# A helical minibinder against an Lrp/AsnC family regulator

An aspartate on one of the target's helices stands where the site's two chemistries meet, with acidic neighbours on one side and a nonpolar patch running toward a strand on the other. The target is an Lrp/AsnC family transcriptional regulator from Alphaproteobacteria, and the binder has 65 residues in two helices. Every structure and binding outcome here is a computational prediction, not a measurement.

Target: MVITDKDEELISLLKSNAREPVSSLARKMGVSRSTVQDRLRRLEERGIIAGYALKIGAGFEMSGLRAFVTISAEPGRAVEVAQRLGRFVQVESIHTVSGKFDMVALVRTRSAEDMDRVLDDIGLIAGVTRTESAVILSTKLDRRVAGDGLAGVASA

Starting binder: MTEEELAEIIQNLVAAKLAAKSELFVLRMKGDPADEGTMRALEDMIERLRGILGILRARLPRMQQ

The predicted pose of the binder on its target:
């Protein structure tokens, strides 16, 4: 592991509340405020903390659709296909997976019409042999940041 | 037929197509041989809807998107 136990503790606290005051972080960690500030600066400079983002409430989140898309590619073309997938602004993530298909993508669009067009366009990418998709009807948990130790906490 | 009526028909067909894709996804994940006939029927429906939507979309005047 490239980071210390104190670094992990700081990150975990910020995953729970990114706006936690430095004084509160210092108290919880048993260190000075300047120590917390120095650690934050170093974690940011090293790119371990890449930035901060908002969690938008479900009632305010824009209308739209998300879908999981599995992609199978011709042998030897998976990298090319992944690059072409990455050009779609609607593609939020692409993961190489083990198993029956080569990649899984998460697609988000503002409308069902846009989703239908994007999914069709993905299927037409040269080197794609098969796609499968499922529209996400509801999201039961979305932490935005994985691995914060709150497994099993229901989103509300 | 008005543009609003055509757009509504397109929306309904898109919803049906996406639902069929999601059902096909689930059946393929299950992998039950008893579902092969249903999977083929869903594939055929998705393809027909793609064709119909292409025709209907060509008739909708281009609104700035």
């Amino acid at each position: 592991m490239v980071i210390t136990d104190k670094d992990e503790e700081l990150i975990s606290l910020l995953k729970s509340n990114a706006r936690e005051p430095v004084s509160s972080l210092a108290r919880k960690m048993g260190v000075s405020r300047s120590t917390v500030q120095d650690r934050l600066r170093r974690l940011e400079e090293r790119g371990i903390i890449a930035g901060y983002a908002l969690k938008i409430g479900a009632g305010f989140e824009m209308s739209g659709l998300r879908a999981f898309v599995t992609i199978s590619a011709e042998p030897g073309r998976a990298v090319e296909v992944a690059q072409r997938l990455g050009r779609f602004v609607q593609v939020e993530s692409i993961h190489t997976v083990s198993g029956k298909f080569d990649m899984v993508a998460l697609v988000r669009t503002r409308s069902a019409e846009d989703m239908d067009r994007v999914l069709d366009d993905i299927g037409l990418i040269a080197g794609v042999t098969r796609t499968e998709s499922a529209v996400i009807l509801s999201t039961k948990l979305d932490r935005r940041v994985a691995g914060d130790g709150l497994a099993g906490v229901a989103s509300a | 037929m008005t543009e609003e009526e055509l757009a509504e028909i397109i929306q309904n067909l898109v919803a049906a197509k996406l639902a069929a894709k999601s059902e096909l996804f689930v059946l393929r994940m299950k992998g039950d041989p008893a579902d092969e006939g249903t999977m083929r029927a869903l594939e055929d429906m998705i393809e027909r809807l793609r064709g119909i939507l292409g025709i209907l979309r060509a008739r909708l005047p281009r609104m700035q998107q």

That aspartate is Asp116, flanked by Glu113 and Asp120. The binder's first helix runs past it, across Ala112 and Val135, to Glu132 on the strand. All residues numbered above 65 are the target's, and all mutations are in the binder. Each mutant is made from the best design so far, the parent, and compared with it.

## The acidic helix and the strand

The first mutant is K21R/R28M/R57K. In the parent, Lys21 forms a salt bridge with Asp120, Arg28 with Glu132, and Arg57 with Glu113 and Asp116. The mutant is predicted to bind more loosely. Arg21 keeps its bridge and Met28 packs against Phe101 and Glu132, but the bridges to Glu132 and Glu113 are gone, which may explain the loss.

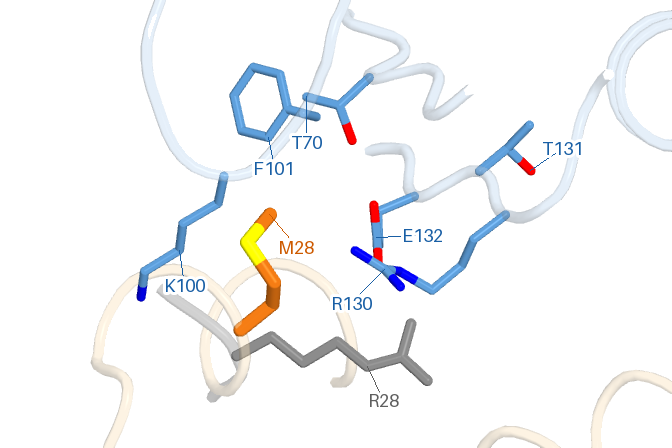
R28M near the target's Phe101, Arg130 and Glu132, with the old side chain gray, the new one orange and target residues blue. Only one of the repeated predictions is pictured each time, with dashes for its possible hydrogen bonds; the text counts only contacts that most of the models share.

S22T/R28A/R57E changes the same two arginines along with Ser22, which lies against Ala134 and hydrogen-bonds to the Val135 backbone. The modelled complex is far less stable, and no reliable pose emerges. Alanine cannot form a salt bridge, and Glu57 would face an acidic surface, so Thr22 need not be the culprit.

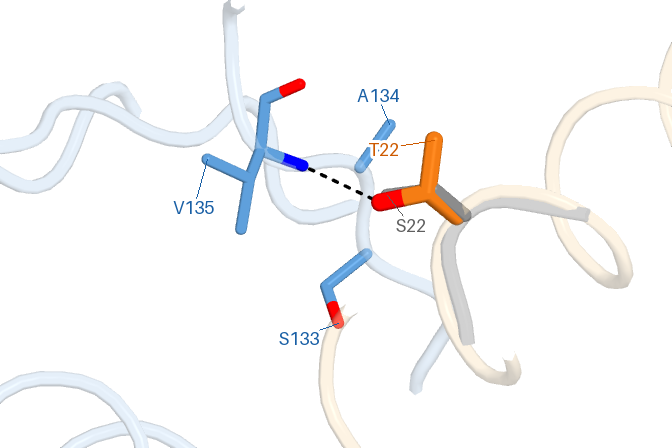
S22T beside the target's Ser133, Ala134 and Val135.

K21R/R59E/P61R alters the lysine paired with Asp120 and two second-helix residues that have no steady target contact. The prediction is an improvement, and this becomes the parent. Arg21 retains the bridge and adds packing on Leu119, although Leu18 loses touch with Met115. Glu59 and Arg61 make no steady contact here, but removing a proline may help the helix, so the credit cannot be assigned.

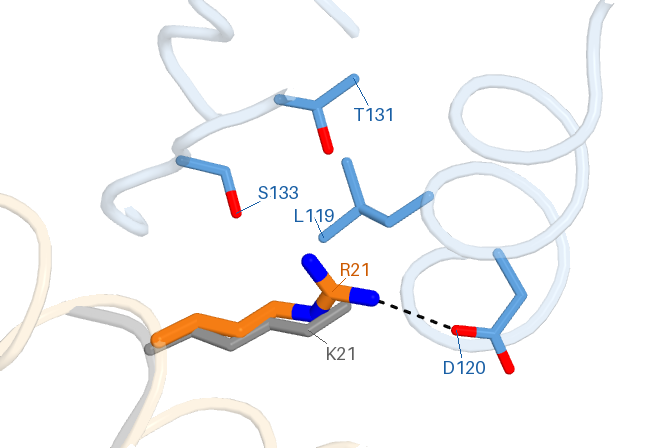
K21R with the target's Leu119 and Asp120.

In K17F/E43D/R50E, the outgoing Lys17 bridges Asp116 and Asp120, Glu43 pairs with Arg130, and Arg50 pairs with Asp120. Relative to the parent, this is predicted to be a much poorer binder, with no dependable placement. Removing two positive charges and adding a negative one beside the aspartates is the likely problem.

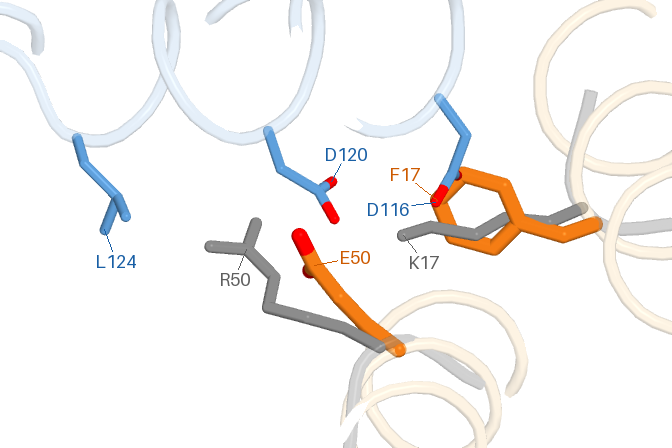
K17F and R50E, laid onto the parent's pose, near the target's Asp116 and Asp120.

## Around Ala112 and Glu132

L18R/R28A/R50Q replaces the leucine resting on Ala112 and Val135, plus the partners of Glu132 and Asp120. Arg28 by now also hydrogen-bonds through the backbone with Lys100. The variant performs far worse in the calculation, and its position is unresolved. It would put a charge on a nonpolar patch while giving up salt bridges, either of which could be costly.

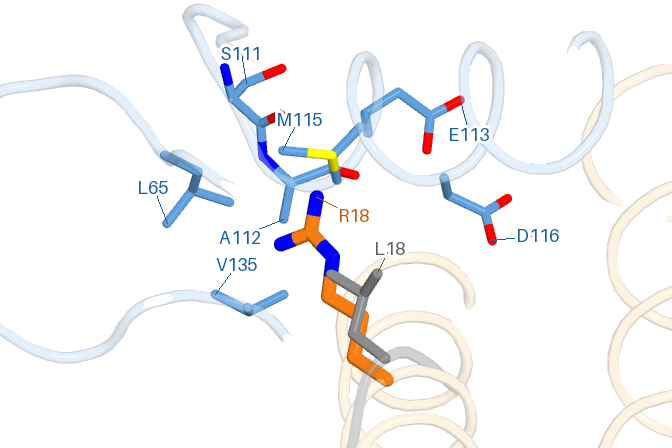
L18R, overlaid on the parent's pose, among the target's Ala112, Met115 and Val135.

Next is V14I/E23R/M45E. Val14 packs against Ala112 and Asp116, while Glu23 and Met45 have no regular partner on the target. Predicted binding is tighter, and all three mutations carry forward. The larger Ile14 also reaches Glu113, a plausible source of the gain, though Arg23 and Glu45 could help indirectly. The Glu43 bridge to Arg130 disappears, so it seems dispensable.

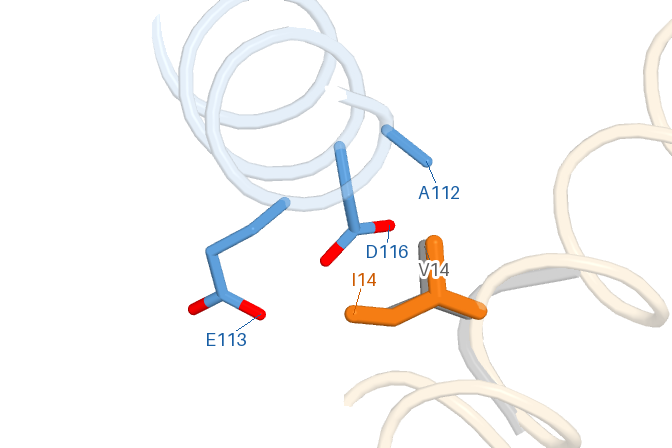
V14I against the target's Ala112, Glu113 and Asp116.

R28Y/G31Y/R57F puts aromatic rings in place of the arginines serving Glu132 and the Glu113/Asp116 pair, and of a loop glycine that grazes Lys100. The complex is computed to be much less stable. Tyr28 packs broadly on Lys100, Phe101, Arg130 and Glu132, Phe57 lies on Glu113, and Tyr31 finds no lasting contact. The added packing apparently cannot replace the arginines' salt bridges.

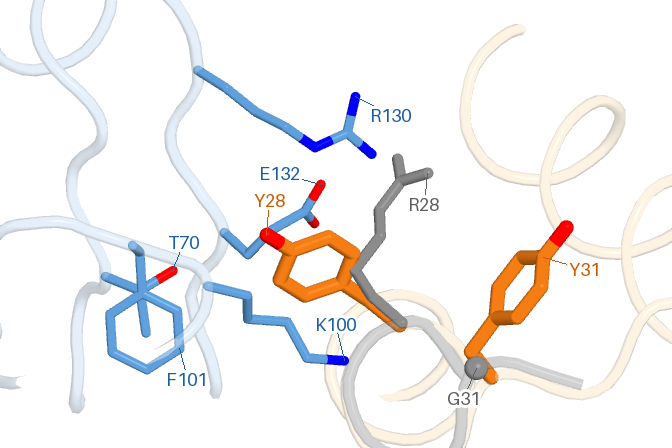
R28Y and G31Y near the target's Lys100, Phe101, Arg130 and Glu132.

I14K/R21E/R28L changes the isoleucine over Ala112, the arginine on Leu119 and Asp120, and the arginine at Glu132. The predicted result is a major setback, without a trustworthy pose. Glu21 would be expected to repel Asp120, and Leu28 offers Glu132 no charge. The effect of Lys14 cannot be separated from these.

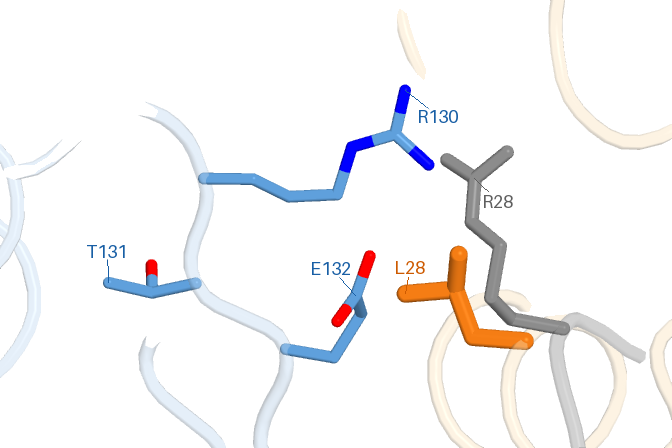
R28L, superimposed on the parent's pose, by the target's Arg130, Thr131 and Glu132.

I14A/A16I/R21K trims the side chain touching Ala112, Glu113 and Asp116, enlarges the noncontacting Ala16, and returns Asp120's partner to lysine. This gives an essentially equivalent binder in the model, and the parent stays. Ala14 loses Glu113, Lys21 loses Leu119, and Ile16 makes no steady contact. Some contacts around Lys100, Phe101 and Glu132 also go, though the Glu132 salt bridge survives. Perhaps in compensation, Ile10 packs on Glu113 and Gln11 hydrogen-bonds to the backbone of Ala112 and Glu113.

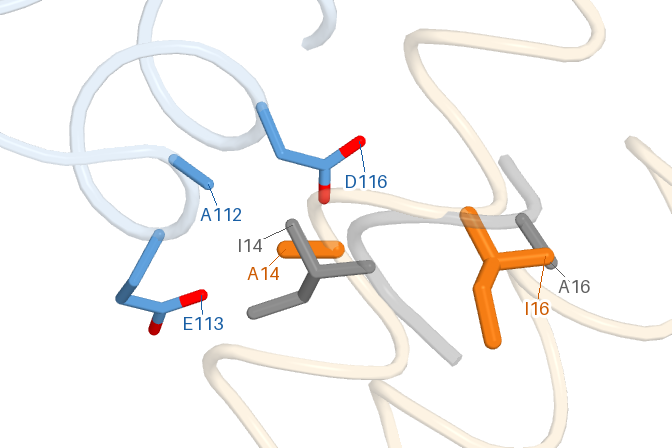
I14A and A16I, shown with the target's Ala112, Glu113 and Asp116.

I14E/R21K/R28K puts an acid where isoleucine packs on the target helix, and lysines where arginines meet Asp120 and Glu132. It is predicted to fare far worse than the parent, with no convincing docked arrangement. Lys21 was tolerated in the previous mutant, so suspicion falls on Glu14, which would sit beside Glu113 and Asp116, and on the shorter reach of Lys28.

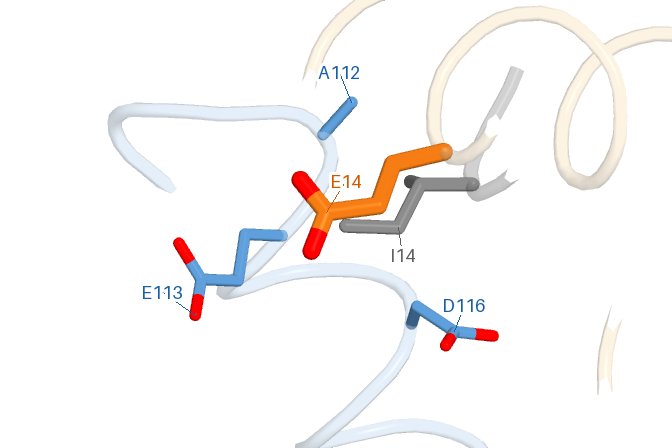
I14E next to the target's Ala112, Glu113 and Asp116.

In Q11L/I14T/E45T, the original Gln11 only brushes Ala112 and Glu113, Ile14 packs on both and on Asp116, and Glu45 has no steady contact. Modelled binding is much looser. Thr14 keeps Ala112 and Asp116 but loses Glu113, while Leu11 and Thr45 make no stable contacts. Alanine lost the same contact without a net penalty, so the contacts do not explain so large a drop.

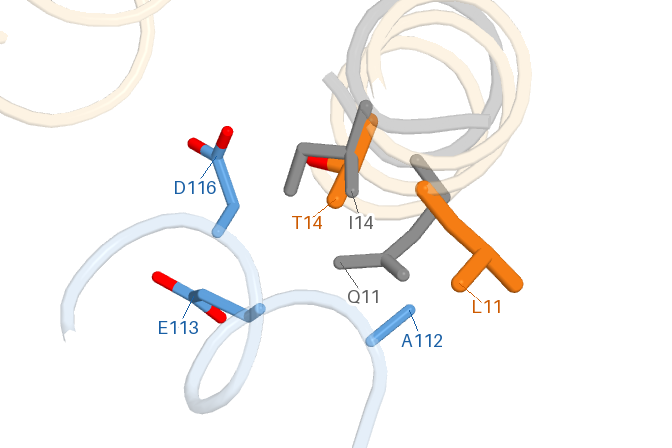
I14T and Q11L by the target's Ala112, Glu113 and Asp116.

## The aspartate pair and the Lys100 loop

Q11E/K17R/R28M changes that lightly touching glutamine, the lysine spanning Asp116 and Asp120, and the arginine at Glu132 and Lys100. The predicted complex is less stable. Glu11 has no steady partner, and Arg17 keeps both bridges but no longer packs on Asp116. Met28 holds the Lys100 backbone bond and packs on Phe101 and Glu132. The missing Glu132 bridge is again a reasonable suspect, and Glu43's renewed pairing with Arg130 does not rescue the mutant.

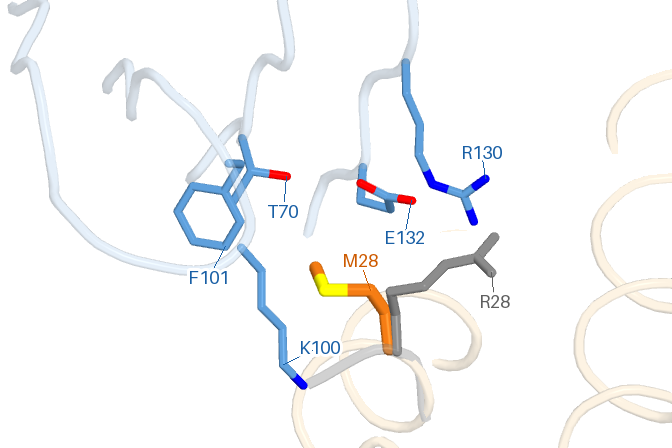
R28M among the target's Lys100, Phe101, Arg130 and Glu132.

R21K/R28N/R50E alters Arg21, which bridges Asp120, Arg28, which bridges Glu132, and Arg50, which now simply packs against Asp120. The calculation shows a large setback. Lys21 keeps its bridge, but Asn28 offers Glu132 only a hydrogen bond, and Glu50 brings a like charge up to Asp120. Arg57 also loses its bridge to Glu113. Poorer charge matching probably underlies the result.

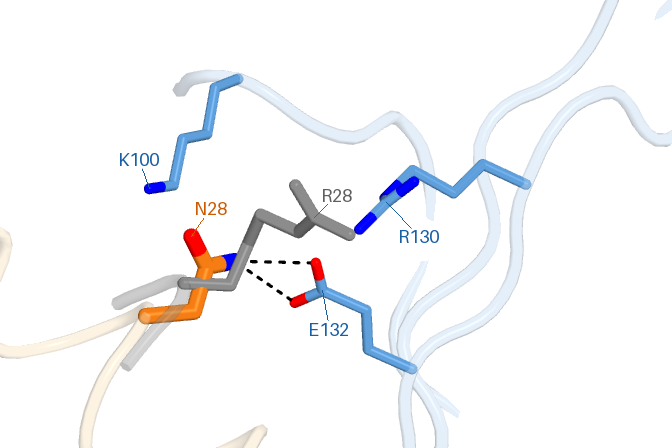
R28N with the target's Lys100, Arg130 and Glu132.

## The margins of the acidic helix

Q11E/A34R/I55R involves the glutamine at the edge of Ala112 and Glu113, and two second-helix residues without steady target contacts. It is predicted to make a better binder and becomes the parent. None of the new side chains touches the target consistently, so the contacts leave the gain unexplained. An effect on the binder's own fold or overall charge is possible.

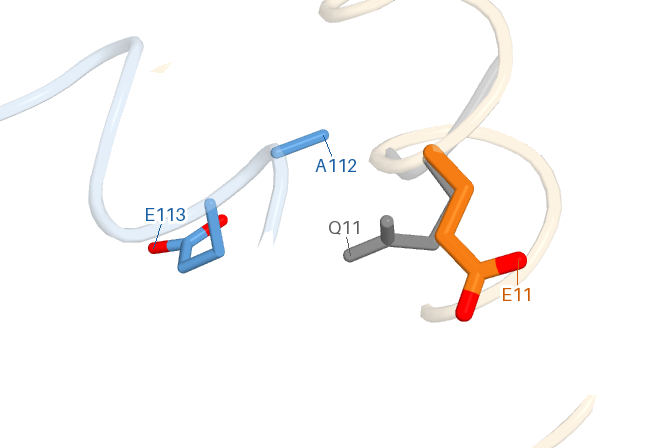
Q11E near the target's Ala112 and Glu113.

I14L/R28T/R57F swaps the isoleucine over Ala112 for its isomer and replaces the arginines paired with Glu132 and with Glu113 and Asp116. The variant is computed to perform far worse, and it settles into no clear pose. As in the earlier Phe57 mutant, both arginines are gone, which seems a likelier cause than the conservative Leu14.

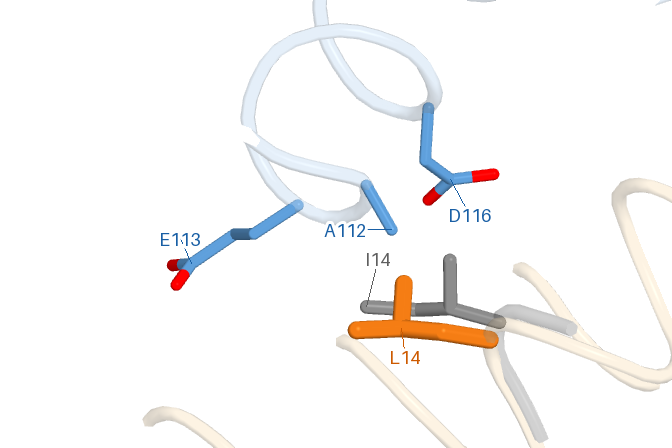
I14L beside the target's Ala112, Glu113 and Asp116.

In I10V/L53H/R57Y, Ile10 and Leu53 make only glancing contact, with Glu113 and Asp116 respectively, while Arg57 bridges both acids and packs on Arg117. Binding is predicted to be much weaker, with no credible pose. Arg28 is intact this time, which points toward the loss of Arg57, although Val10 or His53 could disturb the binder's own packing.

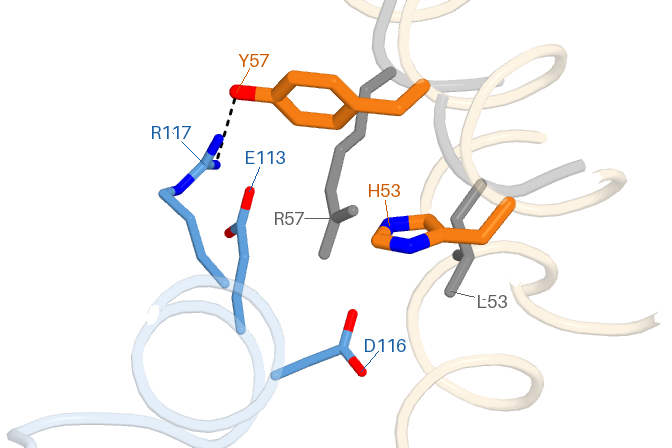
R57Y and L53H near the target's Glu113, Asp116 and Arg117.

K17H/M29L/E43D changes the lysine bridging Asp116 and Asp120, a methionine that packs on Phe101 and makes a backbone hydrogen bond with Lys100, and the currently unpaired Glu43. The modelled complex is far less stable. His17, shorter and mostly uncharged, manages only a hydrogen bond to Asp116, and Leu29 loses the loop. Asp43 pairs with Arg130, but that apparently cannot offset these losses.

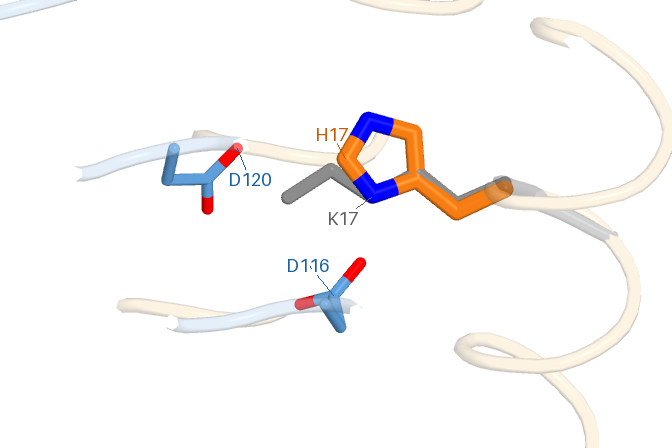
K17H with the target's Asp116 and Asp120.

## What the site asks of a binder

The best design is the Q11E/A34R/I55R mutant, which also carries K21R/R59E/P61R and V14I/E23R/M45E. It is predicted to bind far better than the starting design, with a confidently modelled interface.

Final binder: MTEEELAEIIENLIAAKLAARSRLFVLRMKGDPRDEGTMRALEDEIERLRGILGRLRAELRRMQQ

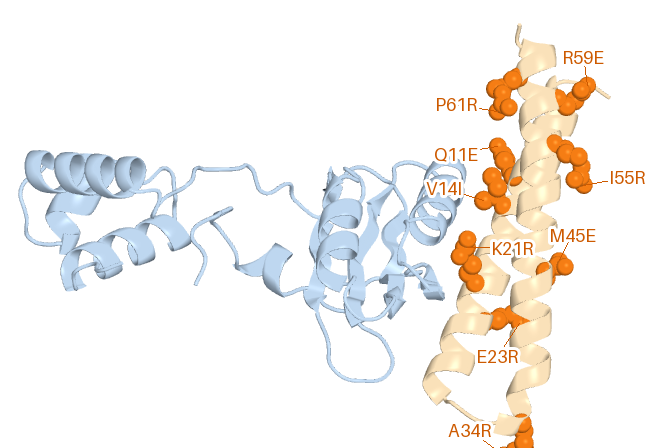
The final complex, with the target pale blue, the binder pale orange and side chains that differ from the start as orange spheres.

The predictions favor long, positively charged side chains facing the target's acids: Lys17 at Asp116 and Asp120, arginine or lysine at position 21 for Asp120, Arg57 at Glu113 and Asp116, and Arg28 at Glu132, with Arg50 lying against Asp120. Arg28 and Arg57 are favored despite the nearby like charges of Arg130 and Arg117. Every mutant replacing Lys17, Arg28, Arg50 or Arg57 fared worse, although none was changed alone.

Between the charges, the models favor a compact nonpolar residue at position 14, with isoleucine retained and alanine tolerated in one combination. Leu18 covers Ala112 and Val135, Ser22 hydrogen-bonds to the strand backbone, and Met29 rests on Phe101. Phe25 lies across Thr70 and Glu132 through Ala134, but was never varied.

The predictions argue against acids at positions 14, 21, 50 and 57, a charge at position 18, and trading salt bridges for aromatic or aliphatic packing. They leave room for charged residues away from the interface, which appear in every improved mutant.